# Side-chain replacements in a nanobody directed at Immunity protein 50

The target is Immunity protein 50 from Bacillaceae.

Target sequence: MWYENLEENYFLKSLYNEIPKLENIRIEGIYIKEEGRKVTLHFDMPFYAEKPPKKWANLGYNSIALEVDIFDIHSLEMKTLSDTYRGNIEINKDDQGLIEINITGEVTAKIKADAGLIQSINGYINGALEKE

Starting nanobody, numbered sequentially rather than by an antibody scheme: ELQLVESGGGLVQAGGSLTVSCAASGDLSVVYSMGWSRQAPGKERELVAEIYRSDFIYYADTVKGRFTISRDNAKNTLYLQMNSLKPEDTAMYYCAARVYDDGENTTHWGQGTQVTVSG

This is the structural model for those sequences.
């Protein structure tokens, strides 16, 4: 599973009975930082927490956004095919122990790097998901 | 409550070495990373090095290969060993702890320790 190849995944594991695959998710942004040495992926989980913290439930959150930091970039390729960024994210380790991130869909990217880490997990209210 | 106290700053000649320390106390069970940031006069604070609960370590490119972050969990102390110091490393060095508590991320900062590299 994609999250098993990322550092600091313990809070993510507490939110779900089974962590979903990242399929047809909203990708808010892909940020190139530190002169290309770091990439931050900002995306939504495909659905809200099954076991949210009490503070999130009290605030009425219905969505979860992740920031994933990717360190020591060996290569980065990216192409956008649309003015919206929906896609799939797969995260694997190759036979050299490098992290390989493959994004497919309305944006495509291939990233090879030394490591990846879940930098933050935030609840929020997505108005498009509110009923009535 | 989480408290961070830095020490070990001082004046050092270019090419020299210095180690700064950060003693942490309080509820450390909620801390998922600790690190060092620095701020030179007239510049923004920049992350220098960070060590996570998993022992993953990040270094800024400007210090990679010269600085080493480490921690002693028995003493609850974070270290930054700085070698091959340059005048550009002159800054106030801040210890930081990042806490994840019930869905909220917060950063706790120490008071800082001054490192001055002459020559």
């Amino acid at each position: 599973m994609w999250y098993e190849n990322l550092e600091e995944n313990y809070f993510l594991k507490s939110l779900y009975n089974e962590i979903p695959k990242l399929e047809n998710i909203r990708i808010e942004g892909i940020y190139i930082k530190e002169e290309g040495r770091k990439v931050t992926l900002h995306f939504d989980m495909p659905f809200y927490a099954e076991k949210p913290p009490k503070k999130w439930a009290n605030l009425g959150y219905n969505s979860i956004a992740l920031e994933v930091d990717i360190f020591d970039i060996h290569s980065l390729e990216m192409k956008t095919l649309s003015d919206t960024y929906r896609g799939n994210i797969e995260i694997n380790k190759d036979d050299q122990g490098l992290i390989e991130i493959n994004i497919t869909g309305e944006v495509t990217a291939k990233i090879k790097a030394d490591a990846g880490l879940i930098q933050s997990i935030n609840g929020y209210i997505n108005g498009a998901l509110e009923k009535e | 409550e989480l408290q961070l106290v830095e020490s070990g700053g001082g004046l050092v000649q270019a090419g020299g070495s210095l180690t700064v320390s950060c003693a942490a106390s309080g509820d450390l069970s909620v801390v998922y990373s600790m690190g060092w940031s620095r701020q030179a006069p007239g510049k923004e604070r920049e992350l220098v090095a960070e060590i996570y609960r998993s022992d993953f370590i990040y270094y800024a490119d400007t210090v990679k290969g010269r600085f080493t972050i480490s921690r002693d969990n028995a003493k609850n102390t974070l270290y930054l060993q700085m070698n091959s110091l340059k005048p550009e490393d002159t800054a106030m060095y801040y210890c930081a702890a990042r806490v994840y508590d019930d869905g909220e991320n917060t950063t706790h900062w120490g008071q800082g320790t001054q490192v001055t590299v002459s020559g």

All structures and binding effects described here come from computation and remain to be tested at the bench.

## F56V

The starting nanobody serves as the template. Its Phe56, in CDR2, lies against target residues Glu7, Phe71, Ala115 and Leu117. With valine in its place, predicted binding is weaker. The variant cannot be placed on the target with confidence, but valine is probably too short to cover this largely hydrophobic patch.

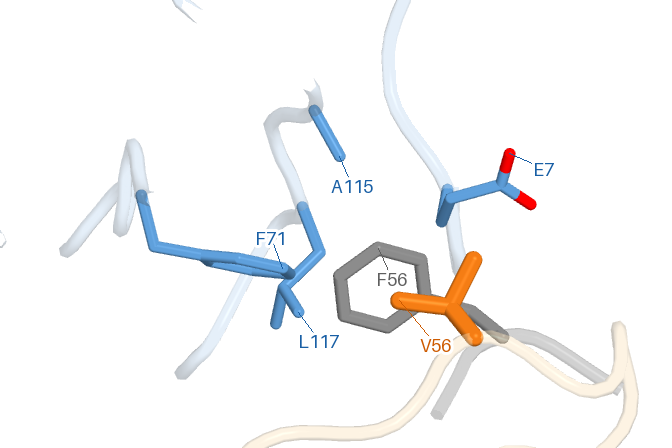
F56V, with the old side chain in gray, the new one in orange, and target Glu7, Phe71, Ala115 and Leu117 in blue. Each close-up shows one of several predicted models, with close polar atoms joined by dashes; the text counts only contacts that most of the models share.

## N105D

Asn105 in CDR3 grazes the target strand at Gln119, Ser120 and Ile121. The aspartate variant scores below the template and yields no reliable structure of the complex. As the shape hardly changes, the cost may lie in bringing a charge against uncharged residues.

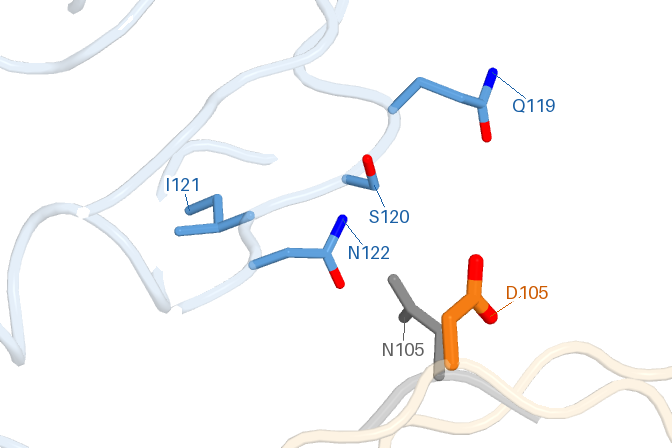
N105D superimposed on the template's pose, beside target Gln119, Ser120, Ile121 and Asn122.

## S54N

Ser54 in CDR2 hydrogen-bonds to target Glu7 and Glu8, and its backbone also bonds to Glu8. Predicted affinity falls when asparagine replaces it. The new contacts are uncertain, though the larger amide may fit poorly where a small hydroxyl meets this loop.

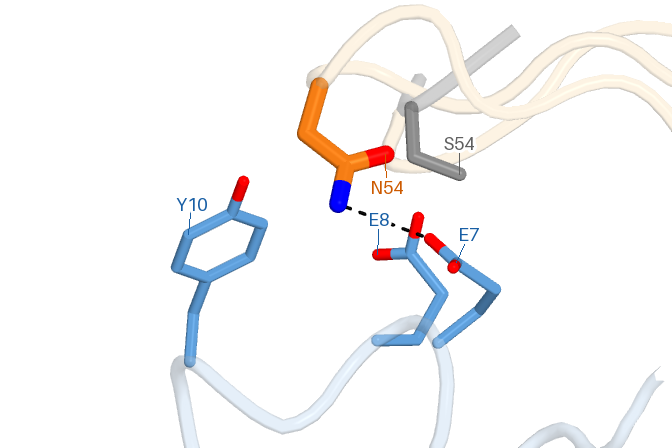
S54N with target Glu7, Glu8 and Tyr10.

## S54K

Lysine at the same position offers a positive charge to the two glutamates that serine bonds to. Predicted binding is weaker, and no dependable pose emerges. Opposite charge apparently does not compensate for a long, flexible chain at a site of close hydrogen bonds.

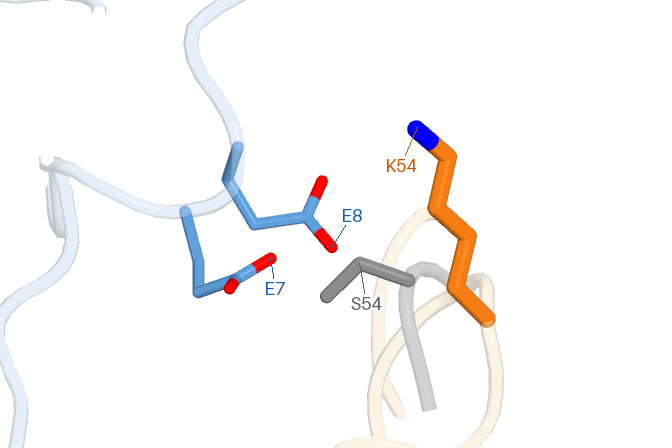
S54K with target Glu7 and Glu8.

## Y58I

Tyr58 in CDR2 rests on target Phe71 and hydrogen-bonds to Glu34. The isoleucine variant scores about level with the template, which is kept. Isoleucine retains the Phe71 contact without the hydrogen bond, suggesting that hydrophobic packing is the main contribution here.

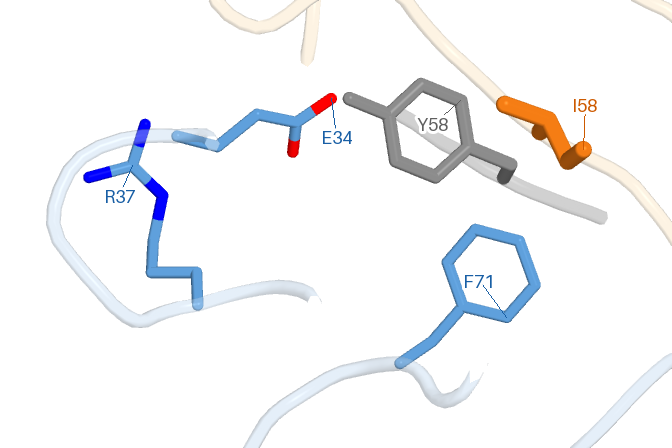
Y58I with target Glu34, Arg37 and Phe71.

## N105S

Serine shortens binder Asn105, which only brushes target Gln119, Ser120 and Ile121. Predicted affinity falls, and the binding geometry is uncertain. Since serine is neutral, charge cannot be the only concern at this position; reach toward the strand may matter too.

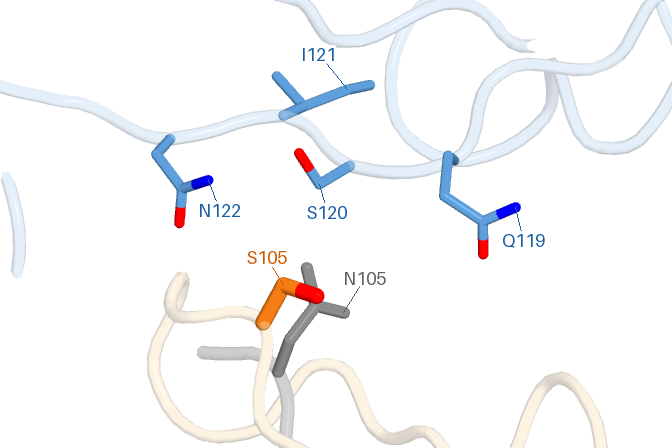
N105S with target Gln119, Ser120, Ile121 and Asn122.

## D102Q

Asp102 in CDR3 sits against Lys55 in a target helix. Replacing it with glutamine gives a variant that scores below the template. There is no trustworthy pose to inspect, but removing a negative charge near target Lys54 and Lys55 is a plausible cause.

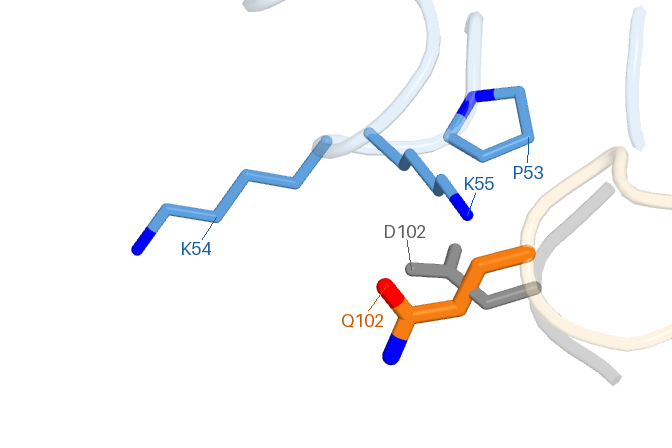
D102Q with target Pro53, Lys54 and Lys55.

## Y52D

Tyr52 in CDR2 contacts target Glu8 and Leu117 and hydrogen-bonds to Gln119. With aspartate, predicted binding is weaker and the nanobody's placement is unresolved. The replacement probably sacrifices the ring's packing while bringing a like charge toward Glu8.

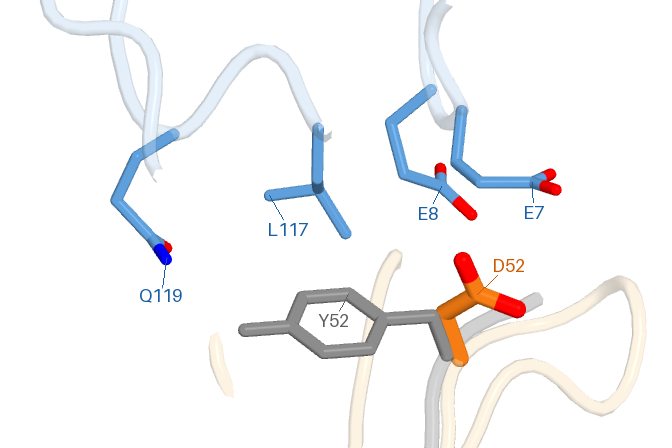
Y52D laid onto the template's pose, with target Glu7, Glu8, Leu117 and Gln119.

## G103A

The backbone of Gly103 in CDR3 hydrogen-bonds to target Trp56. Alanine adds a methyl group, and predicted affinity falls. The complex is not modelled with confidence, but the methyl may crowd the target or disfavor a loop conformation that glycine adopts easily.

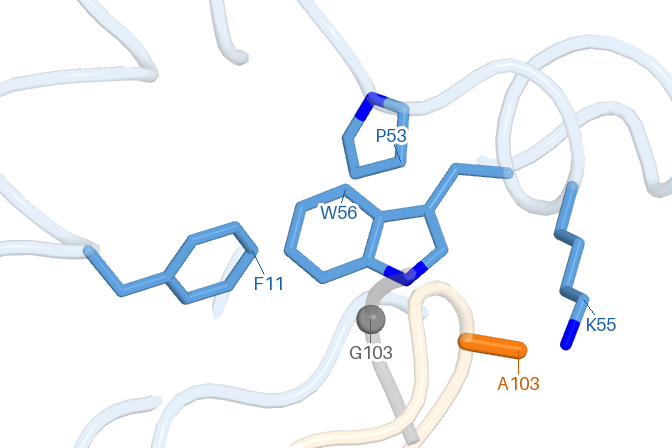
G103A superimposed on the template's pose, with target Phe11, Pro53, Lys55 and Trp56.

## F56R

Arginine puts a long, charged side chain where binder Phe56 meets target Glu7, Phe71, Ala115 and Leu117. This variant scores below the template and has no settled pose. Taken with valine, it suggests that the patch prefers a broad, nonpolar ring.

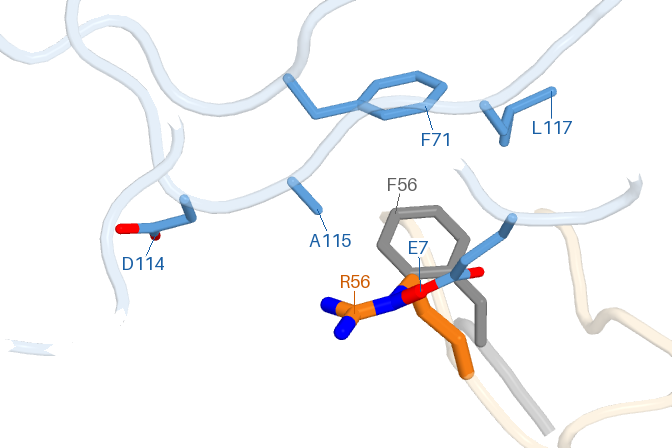
F56R with target Glu7, Phe71, Asp114, Ala115 and Leu117.

## Y32F

Tyr32 in CDR1 leans on target Tyr10, and phenylalanine removes its hydroxyl. Predicted binding is much stronger, and this variant becomes the template.

Phe32 only grazes target Glu8 and Gln119. Elsewhere, binder Asp102 gains contact with target Lys54, while framework Asp61 comes near the like charge of target Glu34. These contacts do not readily explain so large a gain. One possibility is that the hydroxyl was costly to bury or hindered the seating of the nanobody.

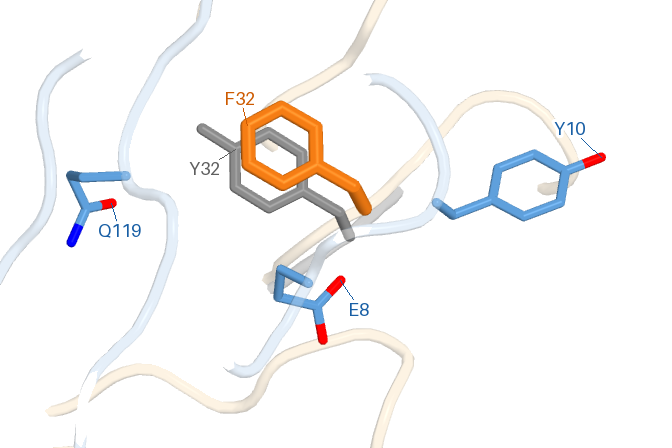
Y32F with target Glu8, Tyr10 and Gln119.

## D101E

In the template carrying Y32F, Asp101 of CDR3 makes marginal contact with target Lys55. Predicted affinity falls on lengthening it to glutamate. Glu101 has no steady partner on the target, and neighboring Asp102 loses its packing on target Lys54 and its hydrogen bond to that residue's backbone. Binder Asp61 is also no longer close to target Glu34, but any relief seems outweighed by a disturbance of CDR3.

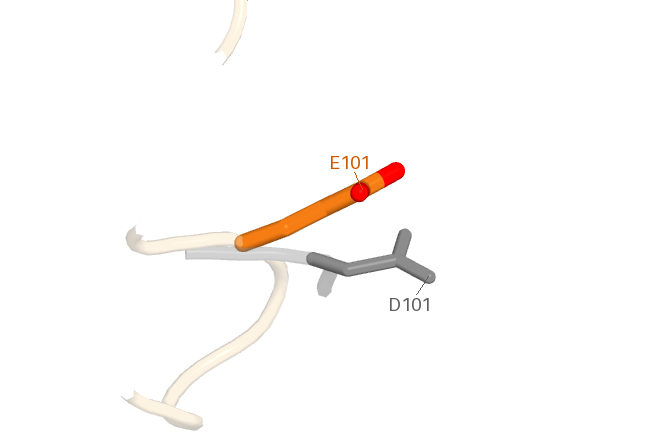
D101E, with no target residue near enough to be drawn.

## R53I

Arg53 in CDR2 lightly touches target Glu8 in the current template. With isoleucine, predicted binding is weaker. Ile53 settles against target Tyr10, while binder Asp102 loses its packing on target Lys54. That loss, or the removal of a positive charge near the acidic loop, may outweigh the new contact.

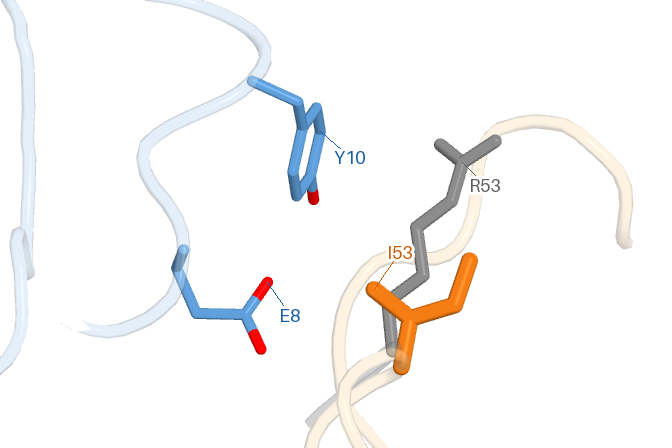
R53I with target Glu8 and Tyr10.

## N105Y

Binder Asn105 now skims target Gln119, Ser120 and Asn122. The tyrosine variant scores above the template and takes its place, carrying Y32F along.

Tyr105 lies against target Ser120 and Ile121 and hydrogen-bonds to the Ile121 backbone, a bond that binder Tyr100 gives up. Binder Phe32 also gains packing on target Phe11. A large, neutral ring probably covers the strand in a way that asparagine, aspartate and serine cannot.

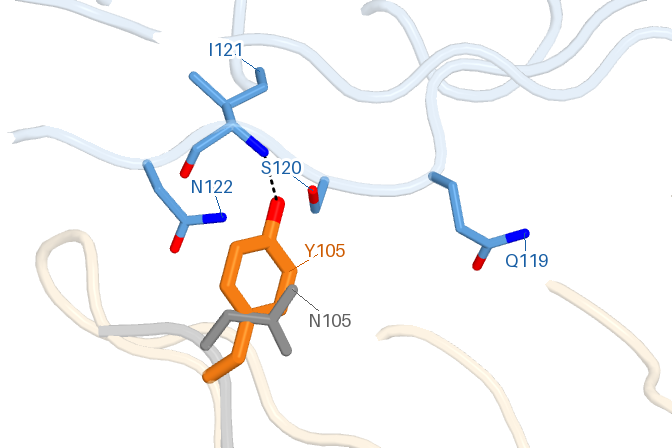
N105Y with target Gln119, Ser120, Ile121 and Asn122.

## S54G

In this template, binder Ser54 bonds to target Glu8 through both side chain and backbone. Glycine leaves predicted affinity essentially unchanged, and serine stays. The backbone bond survives, and binder Glu104 gains packing on target Lys55. Set beside asparagine and lysine, this suggests that small size matters more than the hydroxyl.

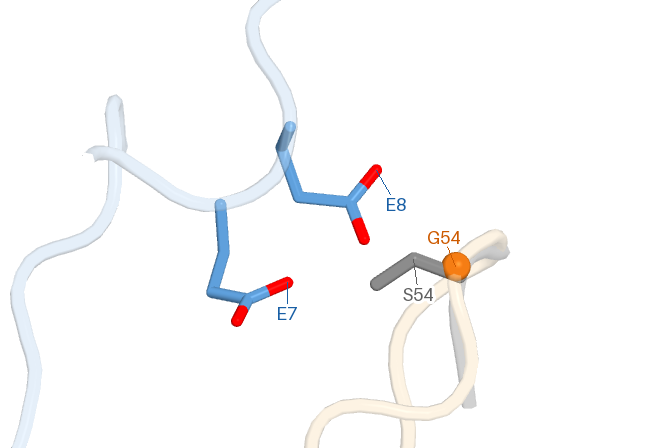
S54G with target Glu7 and Glu8.

## R98Y

Arg98 in CDR3 hydrogen-bonds to target Gln119. When tyrosine replaces it, predicted binding is far weaker. No reliable pose is obtained, but a rigid ring is unlikely to reproduce arginine's flexible reach and bonding geometry.

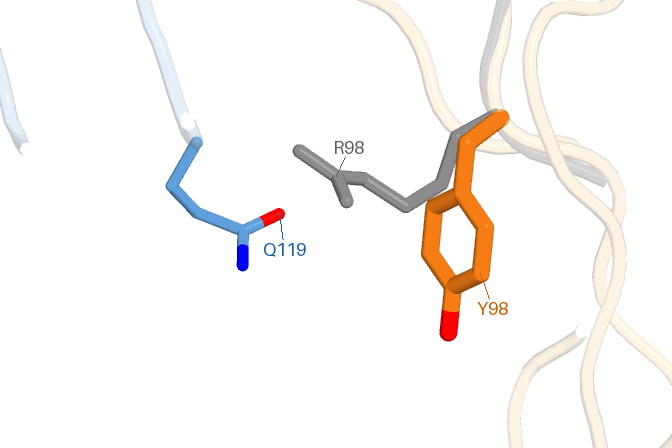
R98Y laid onto the template's pose, with target Gln119.

## R98S

Serine offers a short polar group where binder Arg98 reaches target Gln119. Predicted affinity falls sharply, and Ser98 makes no persistent contact with the target. With both a bulky and a small replacement so costly, arginine's length, charge or hydrogen bonding appears important.

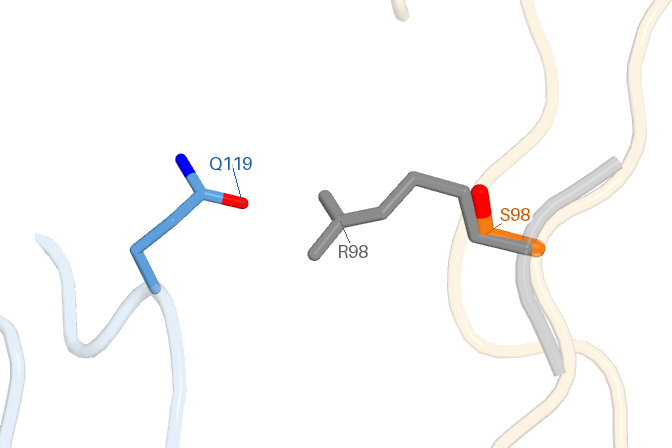
R98S with target Gln119.

## The final template and what the target favors

The best design carries Y32F and N105Y. Its predicted binding is much stronger than that of the starting nanobody, and its interface is modelled with moderate confidence.

Final sequence: ELQLVESGGGLVQAGGSLTVSCAASGDLSVVFSMGWSRQAPGKERELVAEIYRSDFIYYADTVKGRFTISRDNAKNTLYLQMNSLKPEDTAMYYCAARVYDDGEYTTHWGQGTQVTVSG

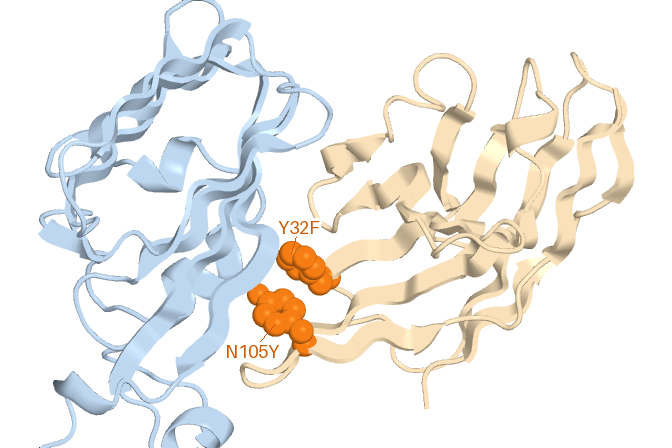
The final complex, with the target in pale blue, the nanobody in pale orange, and Phe32 and Tyr105 as orange spheres.

The predictions favor aromatic side chains across much of the interface: Phe32 against target Glu8 and Phe11, Tyr52 against Glu8 and Leu117, Phe56 over the patch around Phe71, and Tyr105 along Ser120 and Ile121. They strongly favor keeping binder Arg98, which reaches target Gln119. Binder position 58 accepts tyrosine or isoleucine, position 54 suits serine or glycine, and position 103 prefers glycine to alanine.

Near target Lys54 and Lys55, the predictions favor retaining binder Asp101 and Asp102. Binder Glu104, Asp61 and Lys64 form modelled salt bridges with target Lys55, Arg37 and Asp72, respectively, and binder Tyr100 contacts target Phe11, though no variant tests these positions.

In the binder, the predictions argue against trading the rings at 52 and 56 for small or charged groups, enlarging residues 54, 101 or 103, placing short side chains at 105, restoring the hydroxyl at 32, and removing the charged residues at 53, 98 or 102.